The binder covers a mixed surface on a DUF7684 family protein from Comamonas: a helix lined with acidic side chains, some neighbouring strands, and a more hydrophobic stretch of helix and loop. It is a helical minibinder of 84 residues.

The target sequence is MTVFNLEMIDLQSIGSIVLTPHPSVCLLVIDAISPAMDFKGLVRTLIPAGCQYFMILGHAAEDVHDALDDAIDNCDLGYCGTPTAVHNDESTEDVASFLLNAAIPGESNVRCVVGYDNEYDAVPEIVQKLRVEYSRSK

The starting binder is SRERILEHVKRRILNFIHNGLIRLRIARAETLEQRREIYSLVADQVERQVRRKRRRNGLSDEEYAELRAVAEEGLAELRAIAEA

Backbone model:
């Protein structure tokens, strides 16, 4: 009966993404920041959708972290406390375990949002690890 | 302004330390050793973030000392929670 609640989003299409509100942990996998990347749109879409934590991976993760912090601080949503952290020093298994197990204890329906900026090989591996970890935690 | 920049980076560090997900992670740990491991991961993340914010914002030695003091106070509070 339990369904793994995973949403894959293309960050280059953030303006067209529709997410119903639901408690979420967001994993952003970003290899390079492009001039078209809309961090304000990302914040305005994901925080009202229920994002409670931004995990950041990828070659651009430190730059994304700074840009995301600035966007959160400058958003007019009145909600400026959402934590952000770079997790590049962790294995994909540890990242998947944190995402699935650090959310709300006892909650079985926290949404895992995976945002990506290209067809990066690491994204399928992370998704596979998330599915494996979900099966174990059941 | 330099004061605005420093207050921004302090706020981001404290938001990370005091967020509910870290408290939930600690609450899910079954042993004191596991809670200490989670604290250690958070402290490592805070150290990385503090150094990055210093570098990215060009903080003076005085500004950096202020940021570190705020981070150390927040981490001491979290450590007390983890060891309760």
């Amino acid at each position: 009966m339990t369904v793994f609640n995973l949403e894959m989003i293309d960050l280059q299409s953030i303006g067209s993404i529709v997410l119903t509100p639901h408690p979420s942990v967001c994993l952003l996998v970003i290899d390079a920041i492009s001039p078209a990347m809309d961090f304000k749109g990302l914040v305005r879409t994901l925080i009202p959708a229920g994002c409670q934590y931004f995990m950041i991976l990828g070659h651009a993760a430190e730059d994304v972290h700074d840009a995301l912090d600035d966007a959160i601080d400058n958003c007019d949503l009145g909600y400026c406390g959402t934590p952000t952290a770079v997790h590049n020093d962790e294995s994909t298994e540890d990242v998947a375990s944190f995402l699935l197990n650090a959310a709300i204890p006892g909650e079985s329906n926290v949404r895992c949002v995976v945002g990506y900026d290209n067809e990066y090989d690491a994204v399928p591996e992370i998704v596979q690890k998330l599915r494996v970890e979900y099966s174990r935690s059941k | 302004s330099r004061e605005r920049i420093l207050e921004h980076v302090k706020r981001r560090i404290l938001n990370f330390i005091h967020n509910g997900l870290i408290r939930l992670r600690i609450a899910r740990a079954e042993t004191l050793e596991q809670r200490r491991e989670i604290y250690s991961l958070v402290a490592d993340q805070v150290e990385r973030q503090v150094r990055r914010k210093r570098r990215r914002n060009g903080l003076s030695d005085e500004e950096y000392a202020e940021l570190r003091a705020v981070a150390e106070e927040g981490l001491a509070e979290l450590r007390a929670i983890a060891e309760a």

Every structure and outcome here is computed, not measured. Each variant is compared with the template, the best design so far, and mutations always refer to the binder.

If the R48K variant were built, would it bind the target better than the starting design? Most likely yes, the prediction says. In the binder's third helix, Lys48 keeps the arginine's salt bridge to the target's Asp89 and also packs against it. Farther off, the binder's second helix gains contact with the target's Ala102, so the benefit may not be local. R48K enters the template.

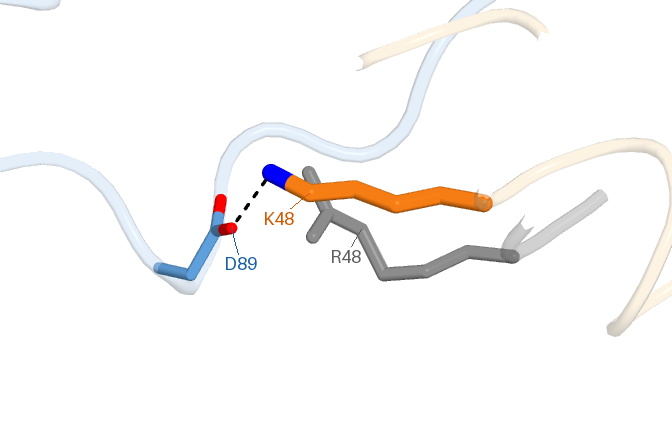
R48K beside the target's Asp89, with the old side chain gray, the new one orange and target residues blue. The close-ups each come from a single predicted structure, whose polar contacts are dashed; the text counts only contacts that most of the models share.

Do N15E and Q45Y together raise binding? They are predicted to lower it sharply. Asn15, in the binder's first helix, rests on the target's Gly81, and Gln45, in the third, hydrogen bonds to the target's Glu90. The variant finds no reliable placement, so there are no new contacts to read. Added negative charge or added bulk could be responsible.

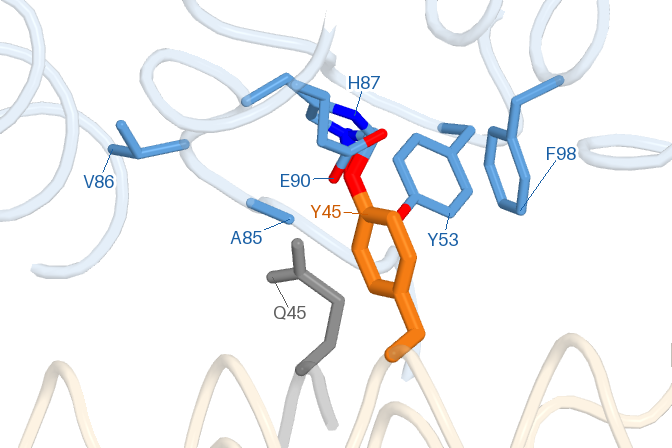
Q45Y among target residues including Val86, His87, Glu90 and Phe98.

Is H8R positive, negative or null for affinity? Negative, as modelled. In the binder's first helix, His8 packs against the target's Asp69 and Asp73 and hydrogen bonds to the latter. Arginine ought to suit these acids, yet here it only grazes Asp70 and Asp73, and the binder shifts. The template keeps histidine.

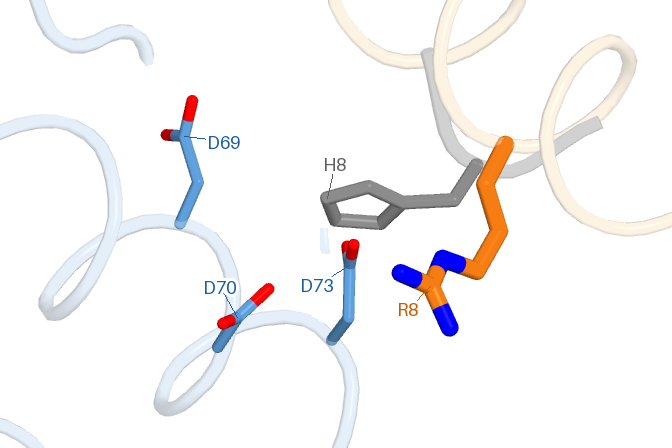
H8R near the target's Asp69, Asp70 and Asp73.

Would a variant combining R12K, L21F and R52Y beat the template? By the prediction, it would. Lys12 gives up the arginine's hydrogen bonds to the target's Thr82 and Thr84 but bridges Asp73 as well as Asp69. In the binder's second helix, Leu21 has no steady partner, whereas Phe21 settles among the target's Pro23, Val25, Gln52, Ala103, Ile104, Pro105 and Val110, a largely nonpolar patch suited to a ring. The binder's Tyr52 retains packing on the target's Glu62 and Val86 without the old salt bridge. The binder repositions, and all three mutations are carried forward, their credit shared.

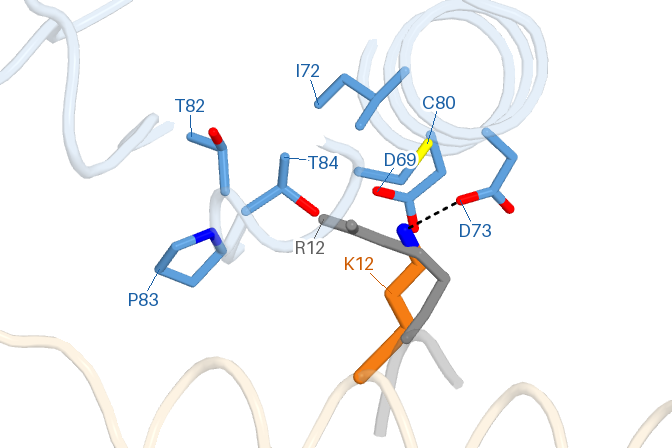
R12K with target residues including Asp69, Asp73, Thr82 and Thr84.

Does H8R, paired with I22M, raise binding? It is expected to. His8 only brushes the acidic helix in this template, while Arg8 bridges the target's Asp70 and Asp73 and hydrogen bonds to the Asp69 backbone. Where the binder's Ile22 skims the surface, the longer, flexible Met22 packs against the target's Tyr53, Phe98 and Ala103. Both mutations are kept, and the different behaviour of Arg8 suggests that its value depends on how the rest of the binder sits.

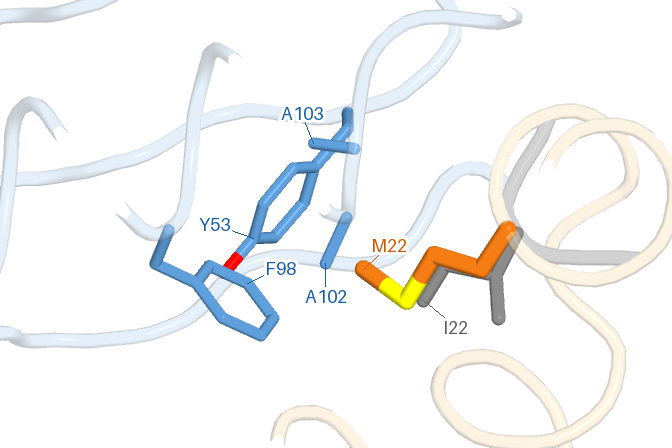
I22M beside the target's Tyr53, Phe98, Ala102 and Ala103.

How does R56D rate for affinity? Strongly negative, in the prediction. At the end of the binder's third helix, Arg56 forms salt bridges with the target's Glu62, Asp63 and Asp66. Aspartate loses them and puts a like charge beside Glu62, probably turning attraction into repulsion.

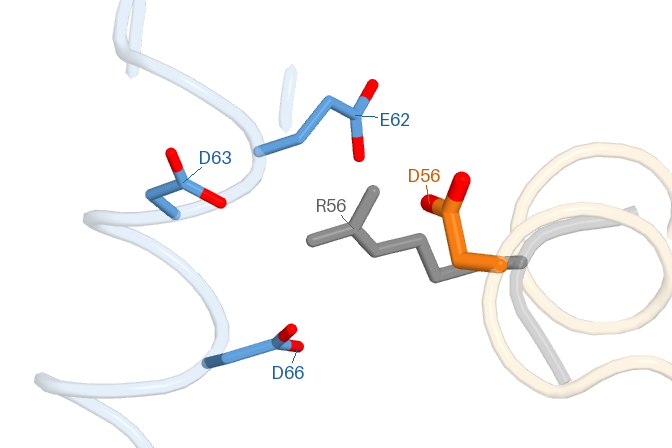
R56D facing the target's Glu62, Asp63 and Asp66.

Would a variant with R8K, K12R and I38V outdo the template? Probably not; it is predicted to fall far short. Lys8 scarcely reaches the target's Asp73, and the arginine's other bonds vanish. Arg12 keeps the bridges to Asp69 and Asp73, while the smaller Val38, in the binder's third helix, loses its hold on the target's Ala102. The blame cannot be divided, but conserving charge and hydrophobicity is evidently not enough.

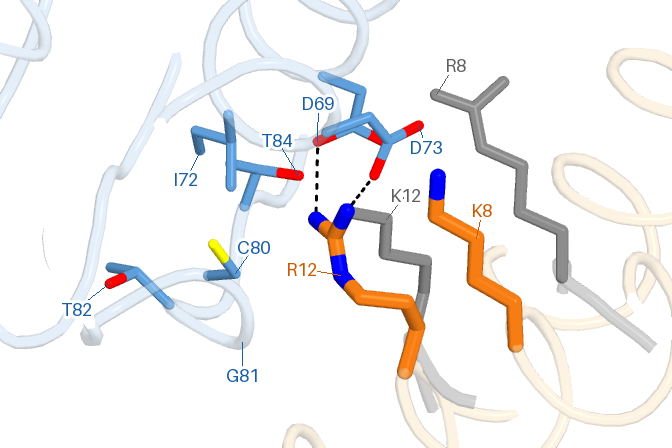
K12R and R8K near target residues including Asp69, Ile72 and Asp73.

Do R25N, R28N and L41Y raise binding? No, computed binding drops. The binder's Arg25 lies along the target's Asn101, Ala102, Pro105 and Gly106; asparagine makes new backbone hydrogen bonds there but keeps only the Pro105 packing. Asn28 loses the arginine's bond to the target's Ser108. Tyr41 adds the target's Ser97 and Phe98 to the leucine's contact with Ala102. These gains seem not to repay the loss of the long arginines.

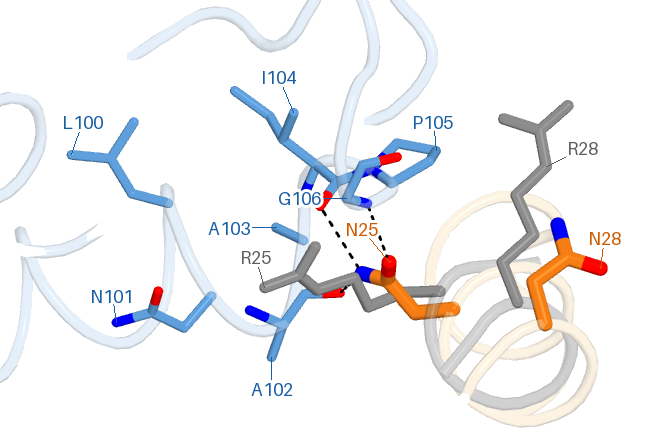
R25N and R28N along the target's stretch from Leu100 to Gly106.

Are R8Y, F21V and R55Y together positive, negative or null? Heavily negative, by the prediction. Tyr8 still touches the target's Asp70 and Asp73 but cannot form salt bridges. The small Val21 leaves the phenylalanine's patch, and Tyr55, in the binder's third helix, loses the arginine's bridge to the target's Glu62. The binder shifts, and any of these losses could contribute.

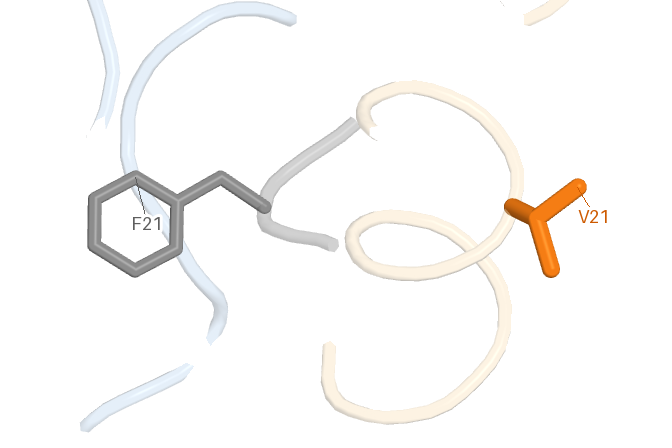
F21V, with the old binder laid onto the new pose and no target residue near enough to draw.

Would a variant carrying K12W, N15D and L41E bind better than the template? It is expected to bind far more weakly. Trp12 trades the lysine's salt bridges for packing on the target's Pro83. Asp15 loses the asparagine's bond to the target's Gly81 backbone, and Glu41 lets go of its Ala102. The binder's Arg8 and Arg11 lose bridges too, suggesting that the first helix's grip on the acids loosens as a whole.

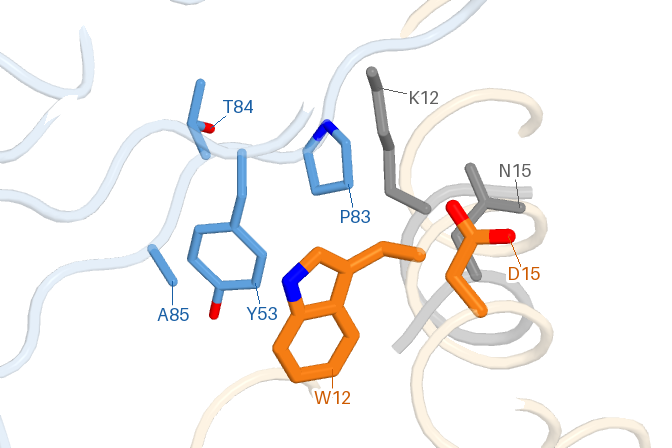
K12W and N15D near the target's Tyr53, Pro83, Thr84 and Ala85, with the old binder laid onto the new pose.

Does R8D raise binding? It lowers predicted binding. The short, negative Asp8 makes no lasting contact, whereas arginine engages the target's Asp69, Asp70 and Asp73. Lost reach and lost charge pairing are the likely reasons.

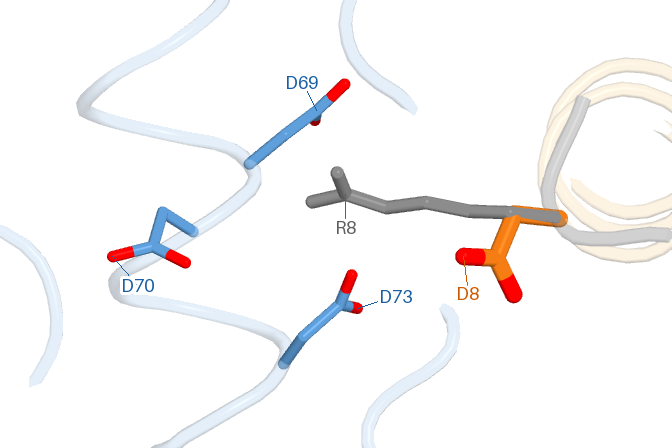
R8D opposite the target's Asp69, Asp70 and Asp73.

What does F21I do for affinity? The modelled effect is severely negative, and the binder has no dependable docking position. Isoleucine is hydrophobic too, but it probably cannot span the target's patch from Pro23 to Pro105 as the ring does. That fits the failure of leucine and valine to make steady contact there.

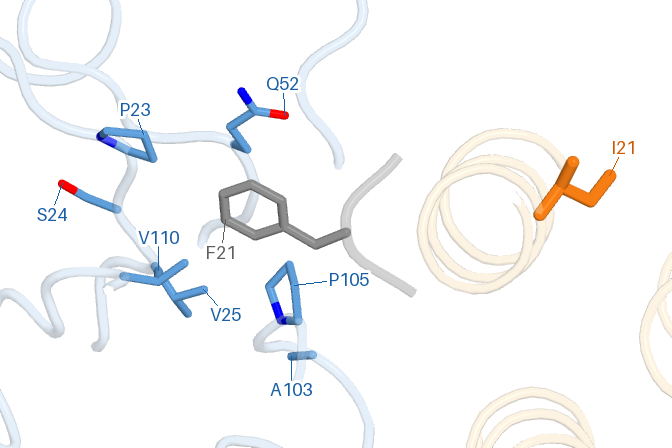
F21I, laid onto the template's pose, near target residues including Pro23, Val25, Pro105 and Val110.

If built, would the K12L variant beat the template? Probably not; the prediction puts it far behind. Leu12 still packs on the target's Asp69, but the bridges to Asp69 and Asp73 are gone. Packing alone appears to be a poor substitute for positive charge here.

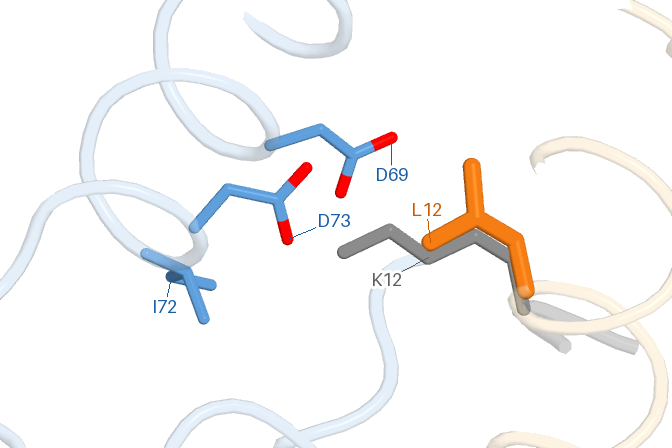
K12L beside the target's Asp69, Ile72 and Asp73.

Does R28V raise binding? No, it is predicted to cut it steeply. In the binder's second helix, valine cannot replace the arginine's hydrogen bond to the target's Ser108. That seems a small loss for so large an effect, but the binder also moves, and its distant Arg8 and Arg11 lose bridges to the acidic helix. Arg28 may help hold the whole arrangement.

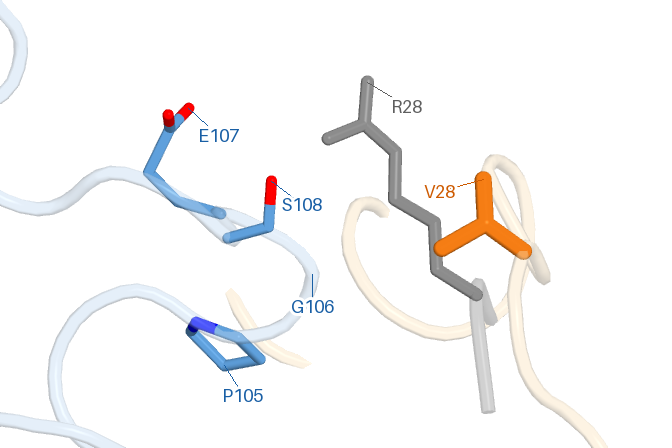
R28V near the target's Pro105, Gly106, Glu107 and Ser108.

Is K12R alone positive, negative or null? Most likely negative, as computed. Arg12 keeps the lysine's bridges to the target's Asp69 and Asp73 and gains a hydrogen bond to the Asp69 backbone, while the binder's Arg8 loses its own. This near-even exchange does little to explain the drop.

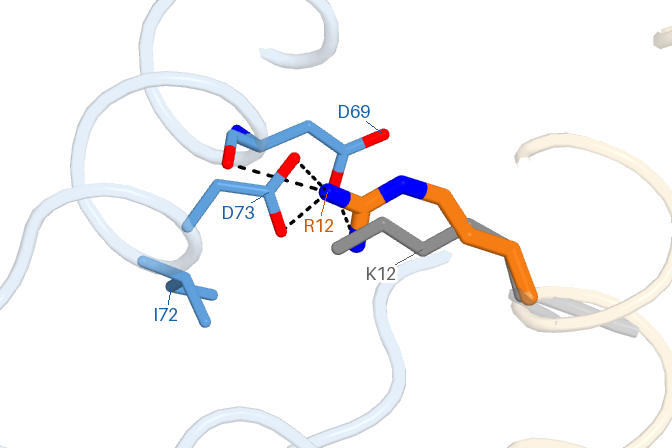
K12R alongside the target's Asp69, Ile72 and Asp73.

Would K12R together with M22I bind better than the template? The prediction leaves it far short. Arg12 makes the same contacts as it does alone, while Ile22 only grazes the target's Ala102 and Ala103, abandoning the methionine's packing on Tyr53 and Phe98. Since K12R by itself costs less, the comparison points to a real contribution from methionine's reach.

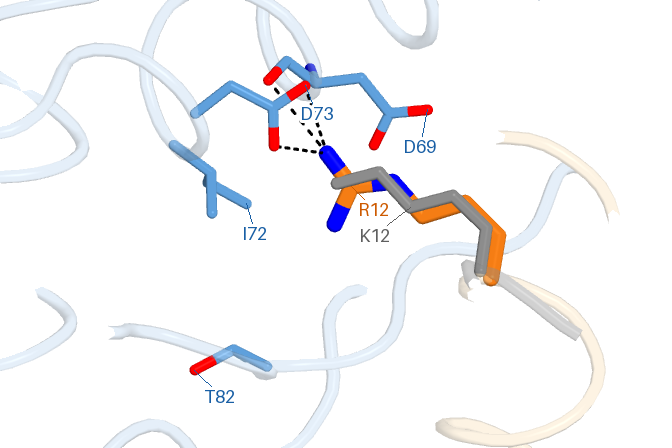
K12R with the target's Asp69, Ile72, Asp73 and Thr82.

Do R8Y, L41W and R55K raise binding? They are expected to lower it greatly. Tyr8 holds only a hydrogen bond to the target's Asp70, and Lys55 fails to keep the arginine's bridge to Glu62. Trp41 leaves the target's Ala102 for its Tyr53, His87 and Phe98. The binder shifts and its Phe21 loses part of its patch, so the new aromatic packing may come at the expense of established contacts.

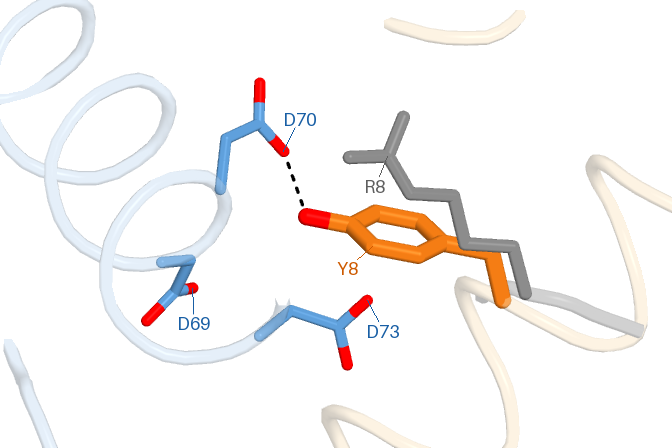
R8Y near the target's Asp69, Asp70 and Asp73, with the old binder laid onto the new pose.

The best design overall therefore carries H8R, R12K, L21F, I22M, R48K and R52Y. It is predicted to bind far better than the start, with a confidently modelled interface.

Its sequence is SRERILERVKRKILNFIHNGFMRLRIARAETLEQRREIYSLVADQVEKQVRYKRRRNGLSDEEYAELRAVAEEGLAELRAIAEA

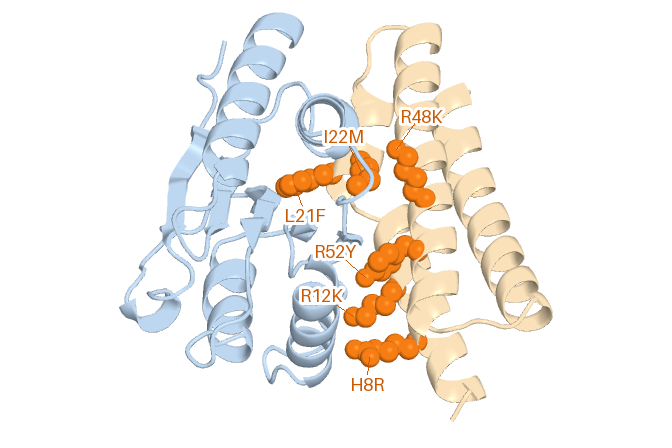
The final complex, with the target pale blue, the binder pale orange and the mutated side chains as orange spheres.

What, then, does this target want from a binder? Along its acidic helix, the predictions favor positive side chains: Lys12 and, in this pose, Arg8 facing the target's Asp69, Asp70 and Asp73, and Arg56 facing its Glu62, Asp63 and Asp66. On the nonpolar surface, they favor an aromatic ring at binder position 21 and methionine's reach at 22. They also favor Arg28 toward the target's Ser108 and Lys48 over arginine. The binder's Arg25, Tyr52 and Arg55 take part in the interface, though none is tested alone.

The predictions argue against acids at binder positions 8 and 56, an uncharged residue at 12, and branched aliphatic side chains at 21, 22 and 28. They also caution against treating lysine and arginine as interchangeable, or assuming that a new contact is a gain before seeing what the rest of the interface gives up.